# A nanobody against a VgrG/Pvc8 protein

A tryptophan stands out among the strands that form this binding site. The target is a contractile injection system protein of the VgrG/Pvc8 family from Serratia fonticola, and the binder is a nanobody. All structures and binding effects described here are computed, not measured.

Target sequence: MLSTSKDATGLRFTLNIGDLPAETFVVSGFTLHEQFSSLFTLELDAASAKPSVEFRSVLDNVATLTIWRDTEVQRIVNGIVTSIEQGDAGLHQTRYRLSIRPALWRAGLGRHSHIFQQHL

Starting nanobody: EVQLVESGGGLVQAGGSLRLFCAASGFTVSLYNIAWLRQAPGKRREWVALIISNGQTYYADSVKDRFTISRDNAKNTVSLQMNSLKPEDTAIYFCARVTSRGHDLWGQGTQVTVSS

Co-folded model of the target and the binder:
């Protein structure tokens, strides 16, 4: 479990990006706009105490935002980080703003989820 | 048609082990998030474990260090290894897919009974 309060009530958030350690980012806030067909825009504010966060380890990587109530998972948003902006550096942490959008996958998996067949 | 099917439940003595399986069809399990939940008679359904698409796992405090969730992408299954079972682990166990819409696909459940 990420650095969350034991016995906590209410909503809390965890963010996983690529191969980065789960505690790399602490979510301070986000705006999620959901549309039909699993389209969405997710703008997320986070902080990291890691001395440096390499943008290559964040940009274009899979991002998963997990929303918890009490001790139970409620919703999970999966996407790709499309932008990262470094903001204010405080005494103990640096702030970041991330844009996360739906991933597109090739239909070659044979399923009718929102997977598109694509060579890059 | 998308579906989840649980299996592997049964009767076991306290202190014993069981492994549950959740077979997915109609979608690729590694692209989604799968949770195990359980419901004992007369009690609310409670979350047990979660594996998200990148492979990271999470556990309820009551089962941490005793249960292990894992994924077999070749078989398109998620499993729950349950060790050191206690009578209070007796429940119907469900797997469910979790998305931005919540738990949007459920299996029918498999019974686990732990006798003292």
């Amino acid at each position: 479990m990420l650095s969350t309060s034991k016995d906590a009530t209410g909503l809390r958030f965890t963010l996983n990006i690529g191969d980065l350690p789960a505690e790399t980012f602490v979510v301070s806030g986000f705006t999620l706009h959901e549309q039909f067909s699993s389209l969405f825009t997710l703008e997320l504010d986070a902080a990291s105490a890691k001395p440096s966060v390499e943008f290559r380890s964040v940009l274009d990587n899979v991002a998963t935002l997990t929303i918890w109530r009490d001790t139970e998972v409620q919703r999970i948003v999966n996407g790709i980080v499309t932008s990262i902006e470094q903001g204010d550096a405080g005494l103990h942490q640096t702030r970041y703003r991330l844009s996360i959008r739906p991933a597109l996958w090739r239909a070659g998996l044979g399923r009718h989820s929102h997977i598109f067949q694509q060579h890059l | 048609e998308v579906q989840l099917v649980e299996s592997g439940g049964g009767l076991v003595q306290a202190g014993g082990s069981l492994r549950l399986f959740c077979a997915a069809s109609g979608f690729t399990v590694s692209l989604y998030n799968i949770a195990w939940l359980r419901q004992a008679p007369g009690k609310r359904r409670e979350w047990v474990a979660l594996i998200i698409s990148n492979g990271q796992t999470y556990y309820a405090d009551s089962v941490k260090d005793r249960f292990t969730i894992s994924r077999d992408n070749a078989k398109n299954t998620v499993s729950l290894q349950m060790n050191s079972l206690k009578p209070e682990d007796t429940a119907i166990y469900f797997c469910a897919r979790v998305t931005s819409r919540g738990h949007d696909l459920w299996g029918q459940g498999t019974q686990v009974t732990v006798s003292s």

Numbering runs sequentially along each chain, without an antibody scheme. The binder's Trp47, Leu50 and Tyr58 gather around target Trp68, while Thr99 and Ser100 in its CDR3 loop pair backbone to backbone with target Ile76. Every mutation is in the binder, and each variant is built from and compared with the reference, the best design so far.

## The CDR loops

Q: What happens with tyrosine in place of Phe27 and glutamine in place of Tyr58?

A: The variant comes out far behind in the prediction, with no reliable pose. Phe27 has no steady target contact, whereas Tyr58 hydrogen-bonds to target Asn16 and rests against Trp68. That makes position 58 the likelier cause, though neither mutation is isolated.

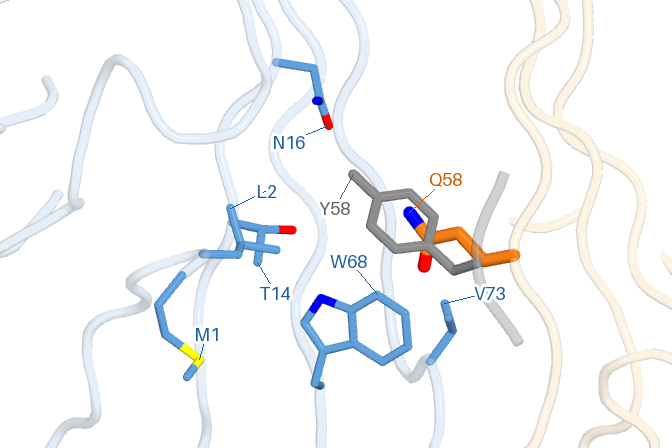
Glutamine (orange) in place of Tyr58 (gray), with target Asn16 and Trp68 in blue. Throughout, dashed lines are the polar contacts of just the one model drawn; some don't hold up in repeat predictions, and the text doesn't count them.

Q: What about glutamate in place of Gly26 and glycine in place of Ser100?

A: This pair falls far behind and cannot be placed confidently. Gly26 makes no steady contact. Ser100 hydrogen-bonds to target Glu34 and, through its backbone, to target Arg75 and Ile76, an arrangement that flexible glycine may loosen.

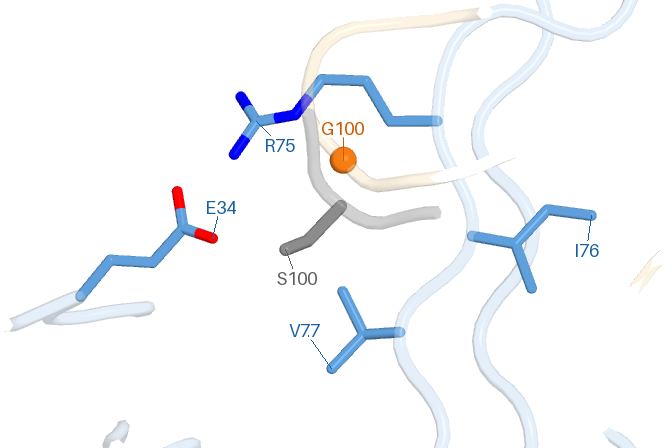
Glycine in place of Ser100, overlaid on the reference pose beside target Glu34, Arg75 and Ile76.

Q: How does threonine in place of Tyr58 fare?

A: It comes out behind. Threonine still touches target Trp68 but lacks the hydrogen bond to Asn16. Binder Asn54 and Gln56 gain bonds to the target's Gly18 backbone and Asn16 respectively, while binder Leu50 loses contact with target Trp68 and Val73. The new bonds apparently do not repay the losses.

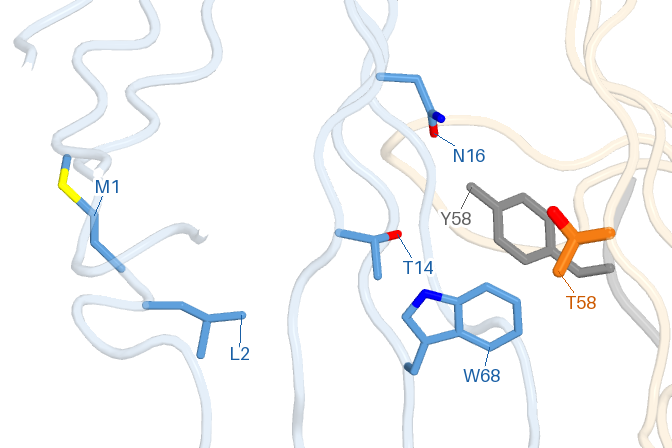
Threonine in place of Tyr58, with target Asn16 and Trp68.

Q: What does serine in place of His103 do?

A: The prediction puts it far behind, without a dependable pose. His103 only grazes target Val73 and Gln74, so its contacts do not explain the drop.

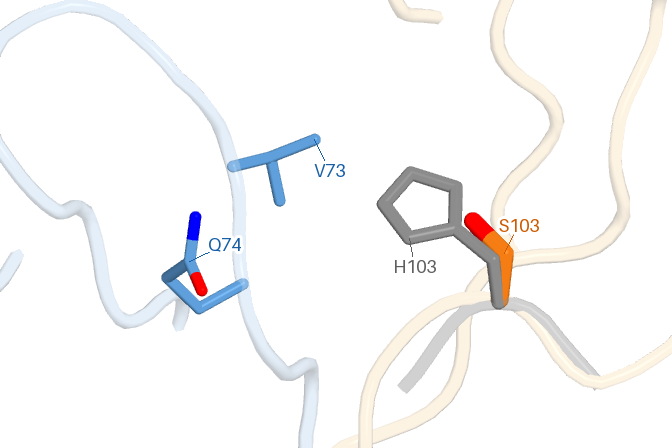
Serine in place of His103, overlaid on the reference pose beside target Val73 and Gln74.

## Around target Trp68 and Ile76

Q: What follows from arginine in place of Leu50?

A: The variant lands far behind, its position uncertain. Leucine nestles against target Trp68, Val73 and Ile76, a nonpolar patch that probably accommodates a long, charged side chain poorly.

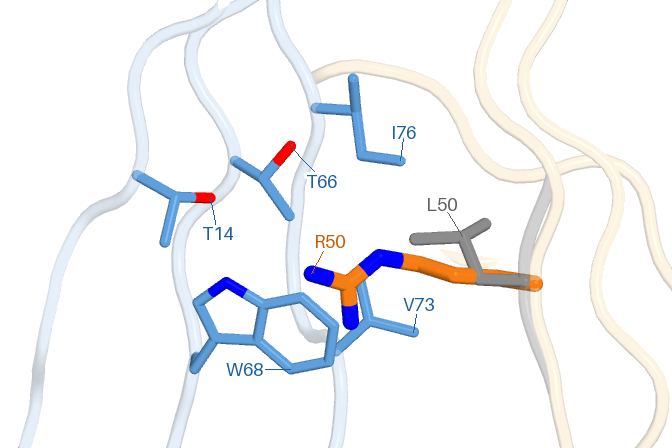
Arginine in place of Leu50, overlaid on the reference pose beside target Trp68, Val73 and Ile76.

Q: How about leucine in place of Val98?

A: It too comes out far behind, with no settled pose. Valine lies against target Arg75 and Ile76, just before the backbone pairing. Its compact, beta-branched shape may suit that extended stretch better.

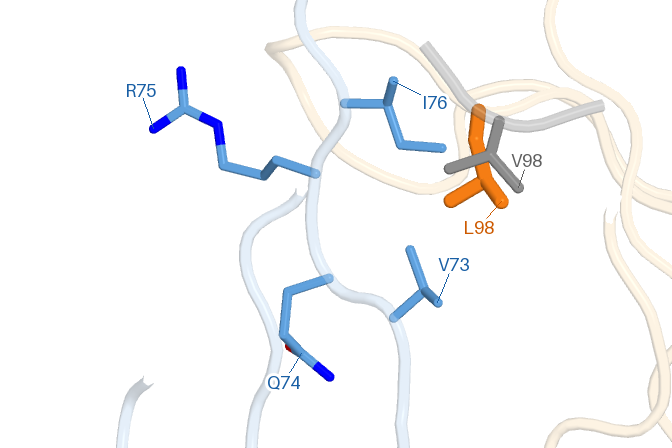
Leucine in place of Val98, with target Arg75 and Ile76.

Q: What happens with tryptophan in place of Tyr58?

A: This variant trails the reference. The larger ring touches target Leu2, Asn16 and Trp68 but gives up the hydrogen bond to Asn16. Extra packing seems not to replace tyrosine's hydroxyl.

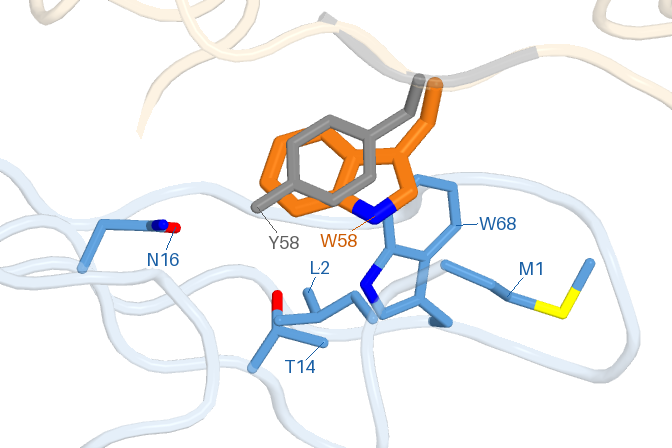
Tryptophan in place of Tyr58, with target Leu2, Asn16 and Trp68.

## Along CDR3

Q: What does glycine in place of Ser100 do alone?

A: It comes out far behind in the prediction, even with position 26 unchanged. No trustworthy pose emerges. Glycine removes the hydroxyl that bonds to target Glu34, and its flexibility may unsettle the backbone bonds to target Arg75 and Ile76.

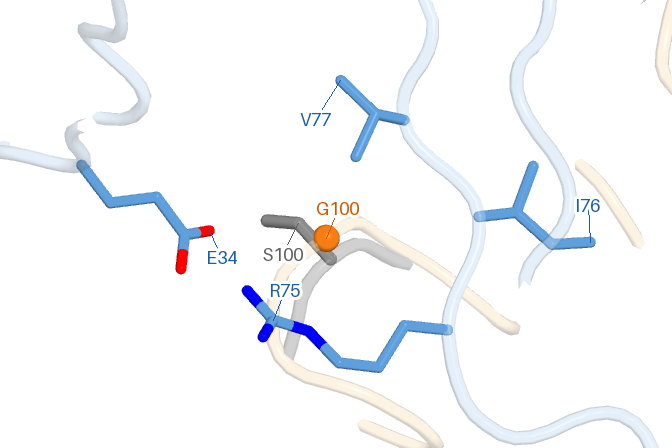
Glycine in place of Ser100, with target Glu34, Arg75 and Ile76.

Q: How does leucine in place of His103 fare?

A: Like serine, it ends far behind and lacks a clear pose. Histidine's faint contact with target Val73 and Gln74 offers little explanation; perhaps it supports the loop's shape.

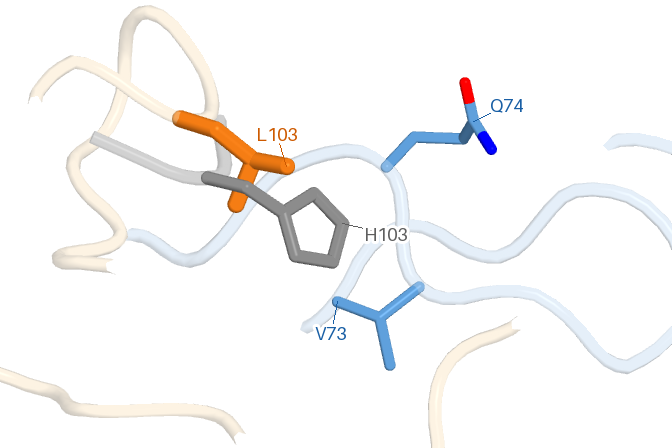
Leucine in place of His103, with target Val73 and Gln74.

## Across CDR2 and CDR3

Q: What about leucine in place of Tyr58?

A: The variant drops far behind, with no reliable placement. Leucine offers neither a hydroxyl for target Asn16 nor an aromatic ring for Trp68, suggesting that hydrophobicity alone is insufficient.

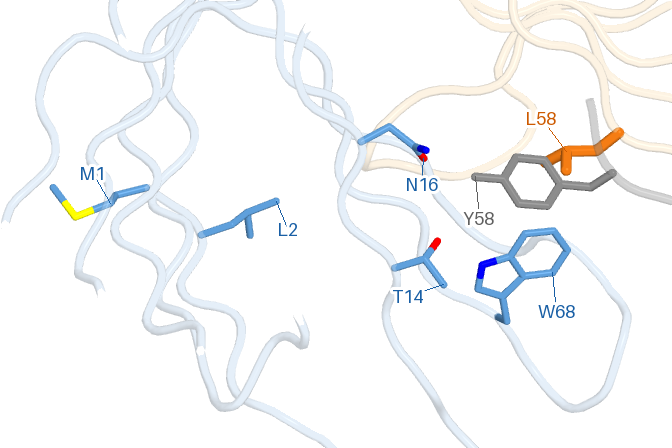
Leucine in place of Tyr58, with target Asn16 and Trp68.

Q: What comes of aspartate in place of Leu50 and glycine in place of Ser100?

A: Together they finish far behind, and the pose is uncertain. Aspartate brings charge to a position facing target Trp68, Val73 and Ile76, but the glycine alone causes a large drop, so aspartate's share is unknown.

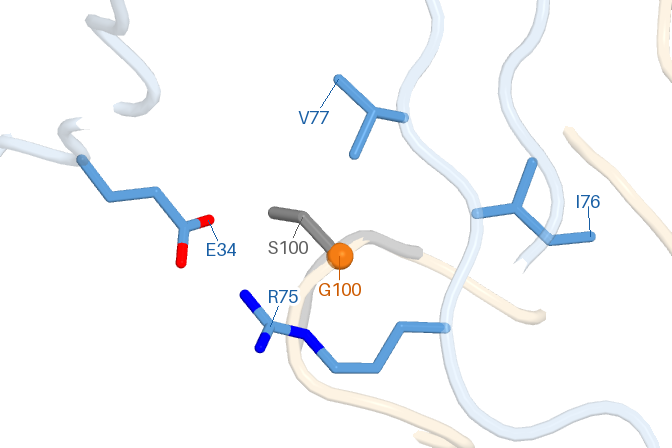
Glycine in place of Ser100, overlaid on the reference pose beside target Glu34, Arg75 and Ile76.

Q: What happens with leucine in place of Gln56 and methionine in place of Ser100?

A: The pair comes out ahead in the prediction and becomes the reference. Gln56 only brushes target Asn16 and Ala22; leucine packs against that asparagine, while binder Ile52 loses touch with it. Methionine gives up the hydrogen bond to target Glu34, keeps the backbone bonds and reaches target Ser38 and Phe40, whose ring plausibly suits a long nonpolar chain. Binder Arg101 also gains a hydrogen bond to the backbone of target Gln35. Neither mutation can be credited separately.

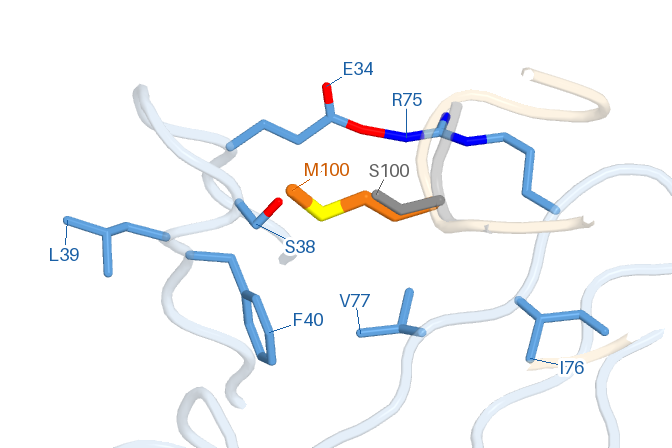
Methionine in place of Ser100, with target Glu34, Ser38 and Phe40.

Q: How do proline in place of Leu50 and isoleucine in place of Thr99 fare?

A: They fall far behind the new reference, without a convincing pose. Proline may distort the strand facing target Trp68, and isoleucine might disturb the backbone pairing with target Ile76. Either could be responsible.

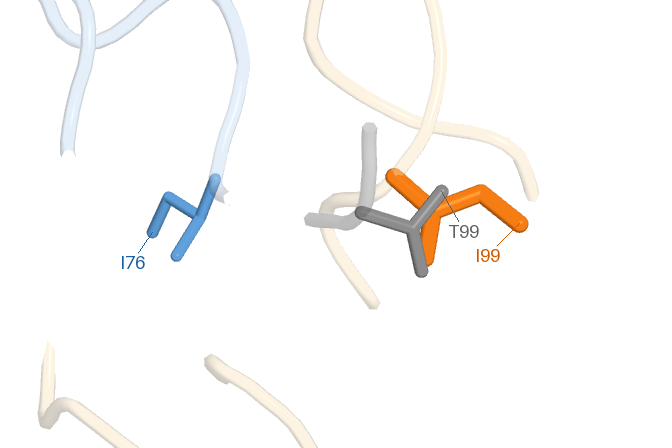
Isoleucine in place of Thr99, overlaid on the reference pose beside target Ile76.

Q: What does arginine in place of Tyr58 do?

A: The prediction places it behind. Arginine still lies against target Trp68 but loses the hydrogen bond to Asn16, again suggesting that this bond matters.

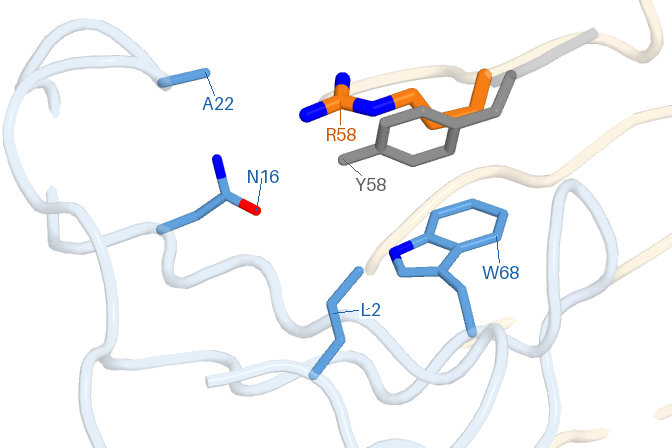
Arginine in place of Tyr58, with target Asn16 and Trp68.

## Around target Ile76 and Asn78

Q: What about histidine in place of Asn54 and tyrosine in place of Val98?

A: This variant comes out far behind. Position 54 trades a glancing contact with target Asn16 for packing against target Val62. Tyrosine keeps contact with target Ile76, leaves Arg75, and both touches Val73 and hydrogen-bonds to its backbone. Binder Trp47 loses target Thr71, and binder Leu50 loses target Trp68 and Val73. The bulky tyrosine may displace its neighbours, though its effect is not isolated.

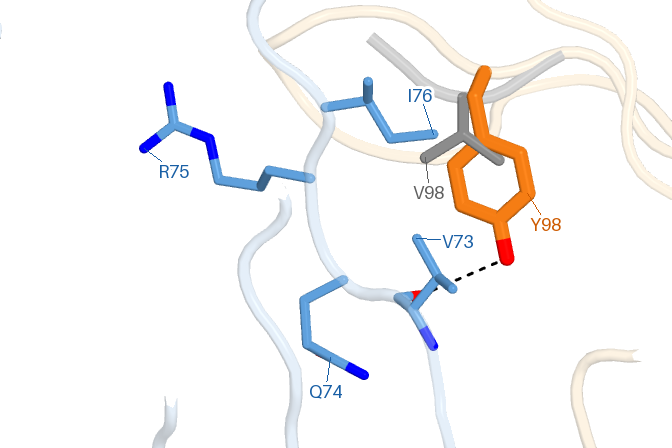
Tyrosine in place of Val98, with target Val73, Arg75 and Ile76.

Q: What follows from alanine in place of Asn33 and asparagine in place of Tyr58?

A: The combination ends far behind and has no dependable pose. Asn33 touches target Ile76 and hydrogen-bonds to Asn78, a bond alanine's side chain cannot make. The ring facing target Trp68 also disappears, so the cause is ambiguous.

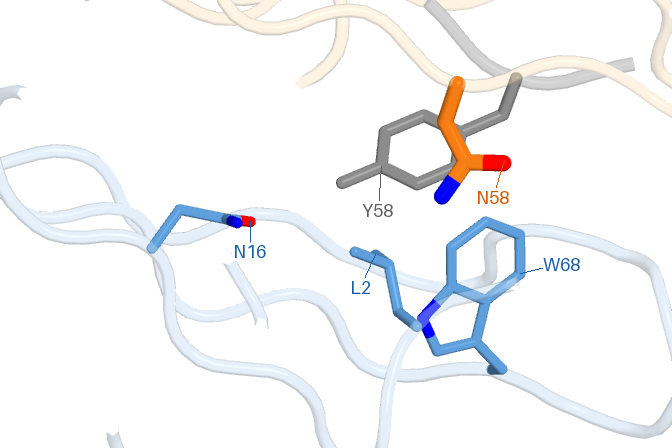
Asparagine in place of Tyr58, with target Asn16 and Trp68.

Q: How does glutamine in place of Ser53 fare?

A: It comes out ahead in the prediction and is kept. Glutamine preserves the hydrogen bond to target Asn78 and adds packing against it, probably thanks to its greater length. Binder Ile52 regains contact with target Asn16, and binder Met100 now also touches target Glu34.

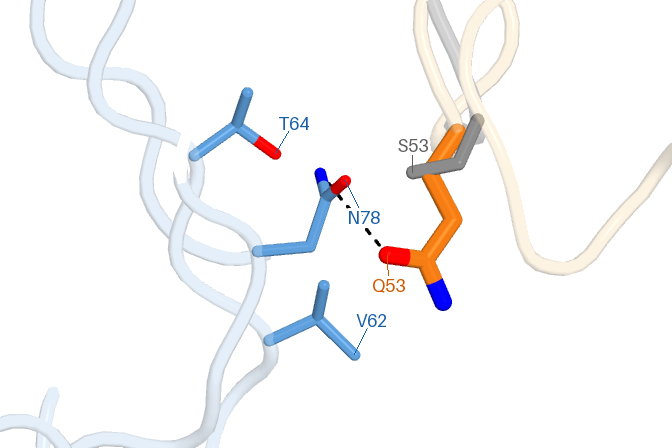
Glutamine in place of Ser53, with target Val62, Thr64 and Asn78.

## The whole interface

The best design carries glutamine in place of Ser53, leucine in place of Gln56 and methionine in place of Ser100. It comes out far ahead of the start in the prediction, and its interface is modelled with moderate confidence.

Final nanobody: EVQLVESGGGLVQAGGSLRLFCAASGFTVSLYNIAWLRQAPGKRREWVALIIQNGLTYYADSVKDRFTISRDNAKNTVSLQMNSLKPEDTAIYFCARVTMRGHDLWGQGTQVTVSS

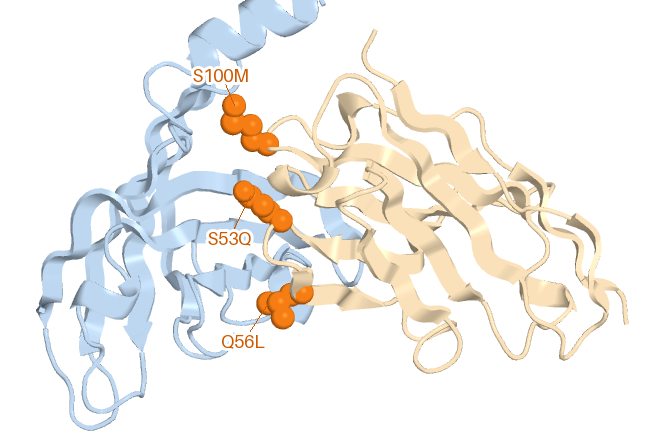
The final complex, with the target pale blue, the binder pale orange and the mutated side chains as orange spheres.

The predictions favor a binder that covers target Trp68 and pairs its CDR3 backbone with target Ile76. On the binder, Trp47 (never varied) and Leu50 supply nonpolar packing, compact Val98 adjoins the pairing at positions 99 and 100, and Tyr58 combines a ring with a hydrogen bond to target Asn16. Target Asn78 is met by the amides of binder Asn33 and Gln53. Nonpolar Leu56 and Met100 are favored as a pair, the methionine reaching target Phe40.

The predictions argue against glycine at binder position 100, charge at 50, larger side chains at 98, and replacing Tyr58 or His103, even though that histidine scarcely meets the target.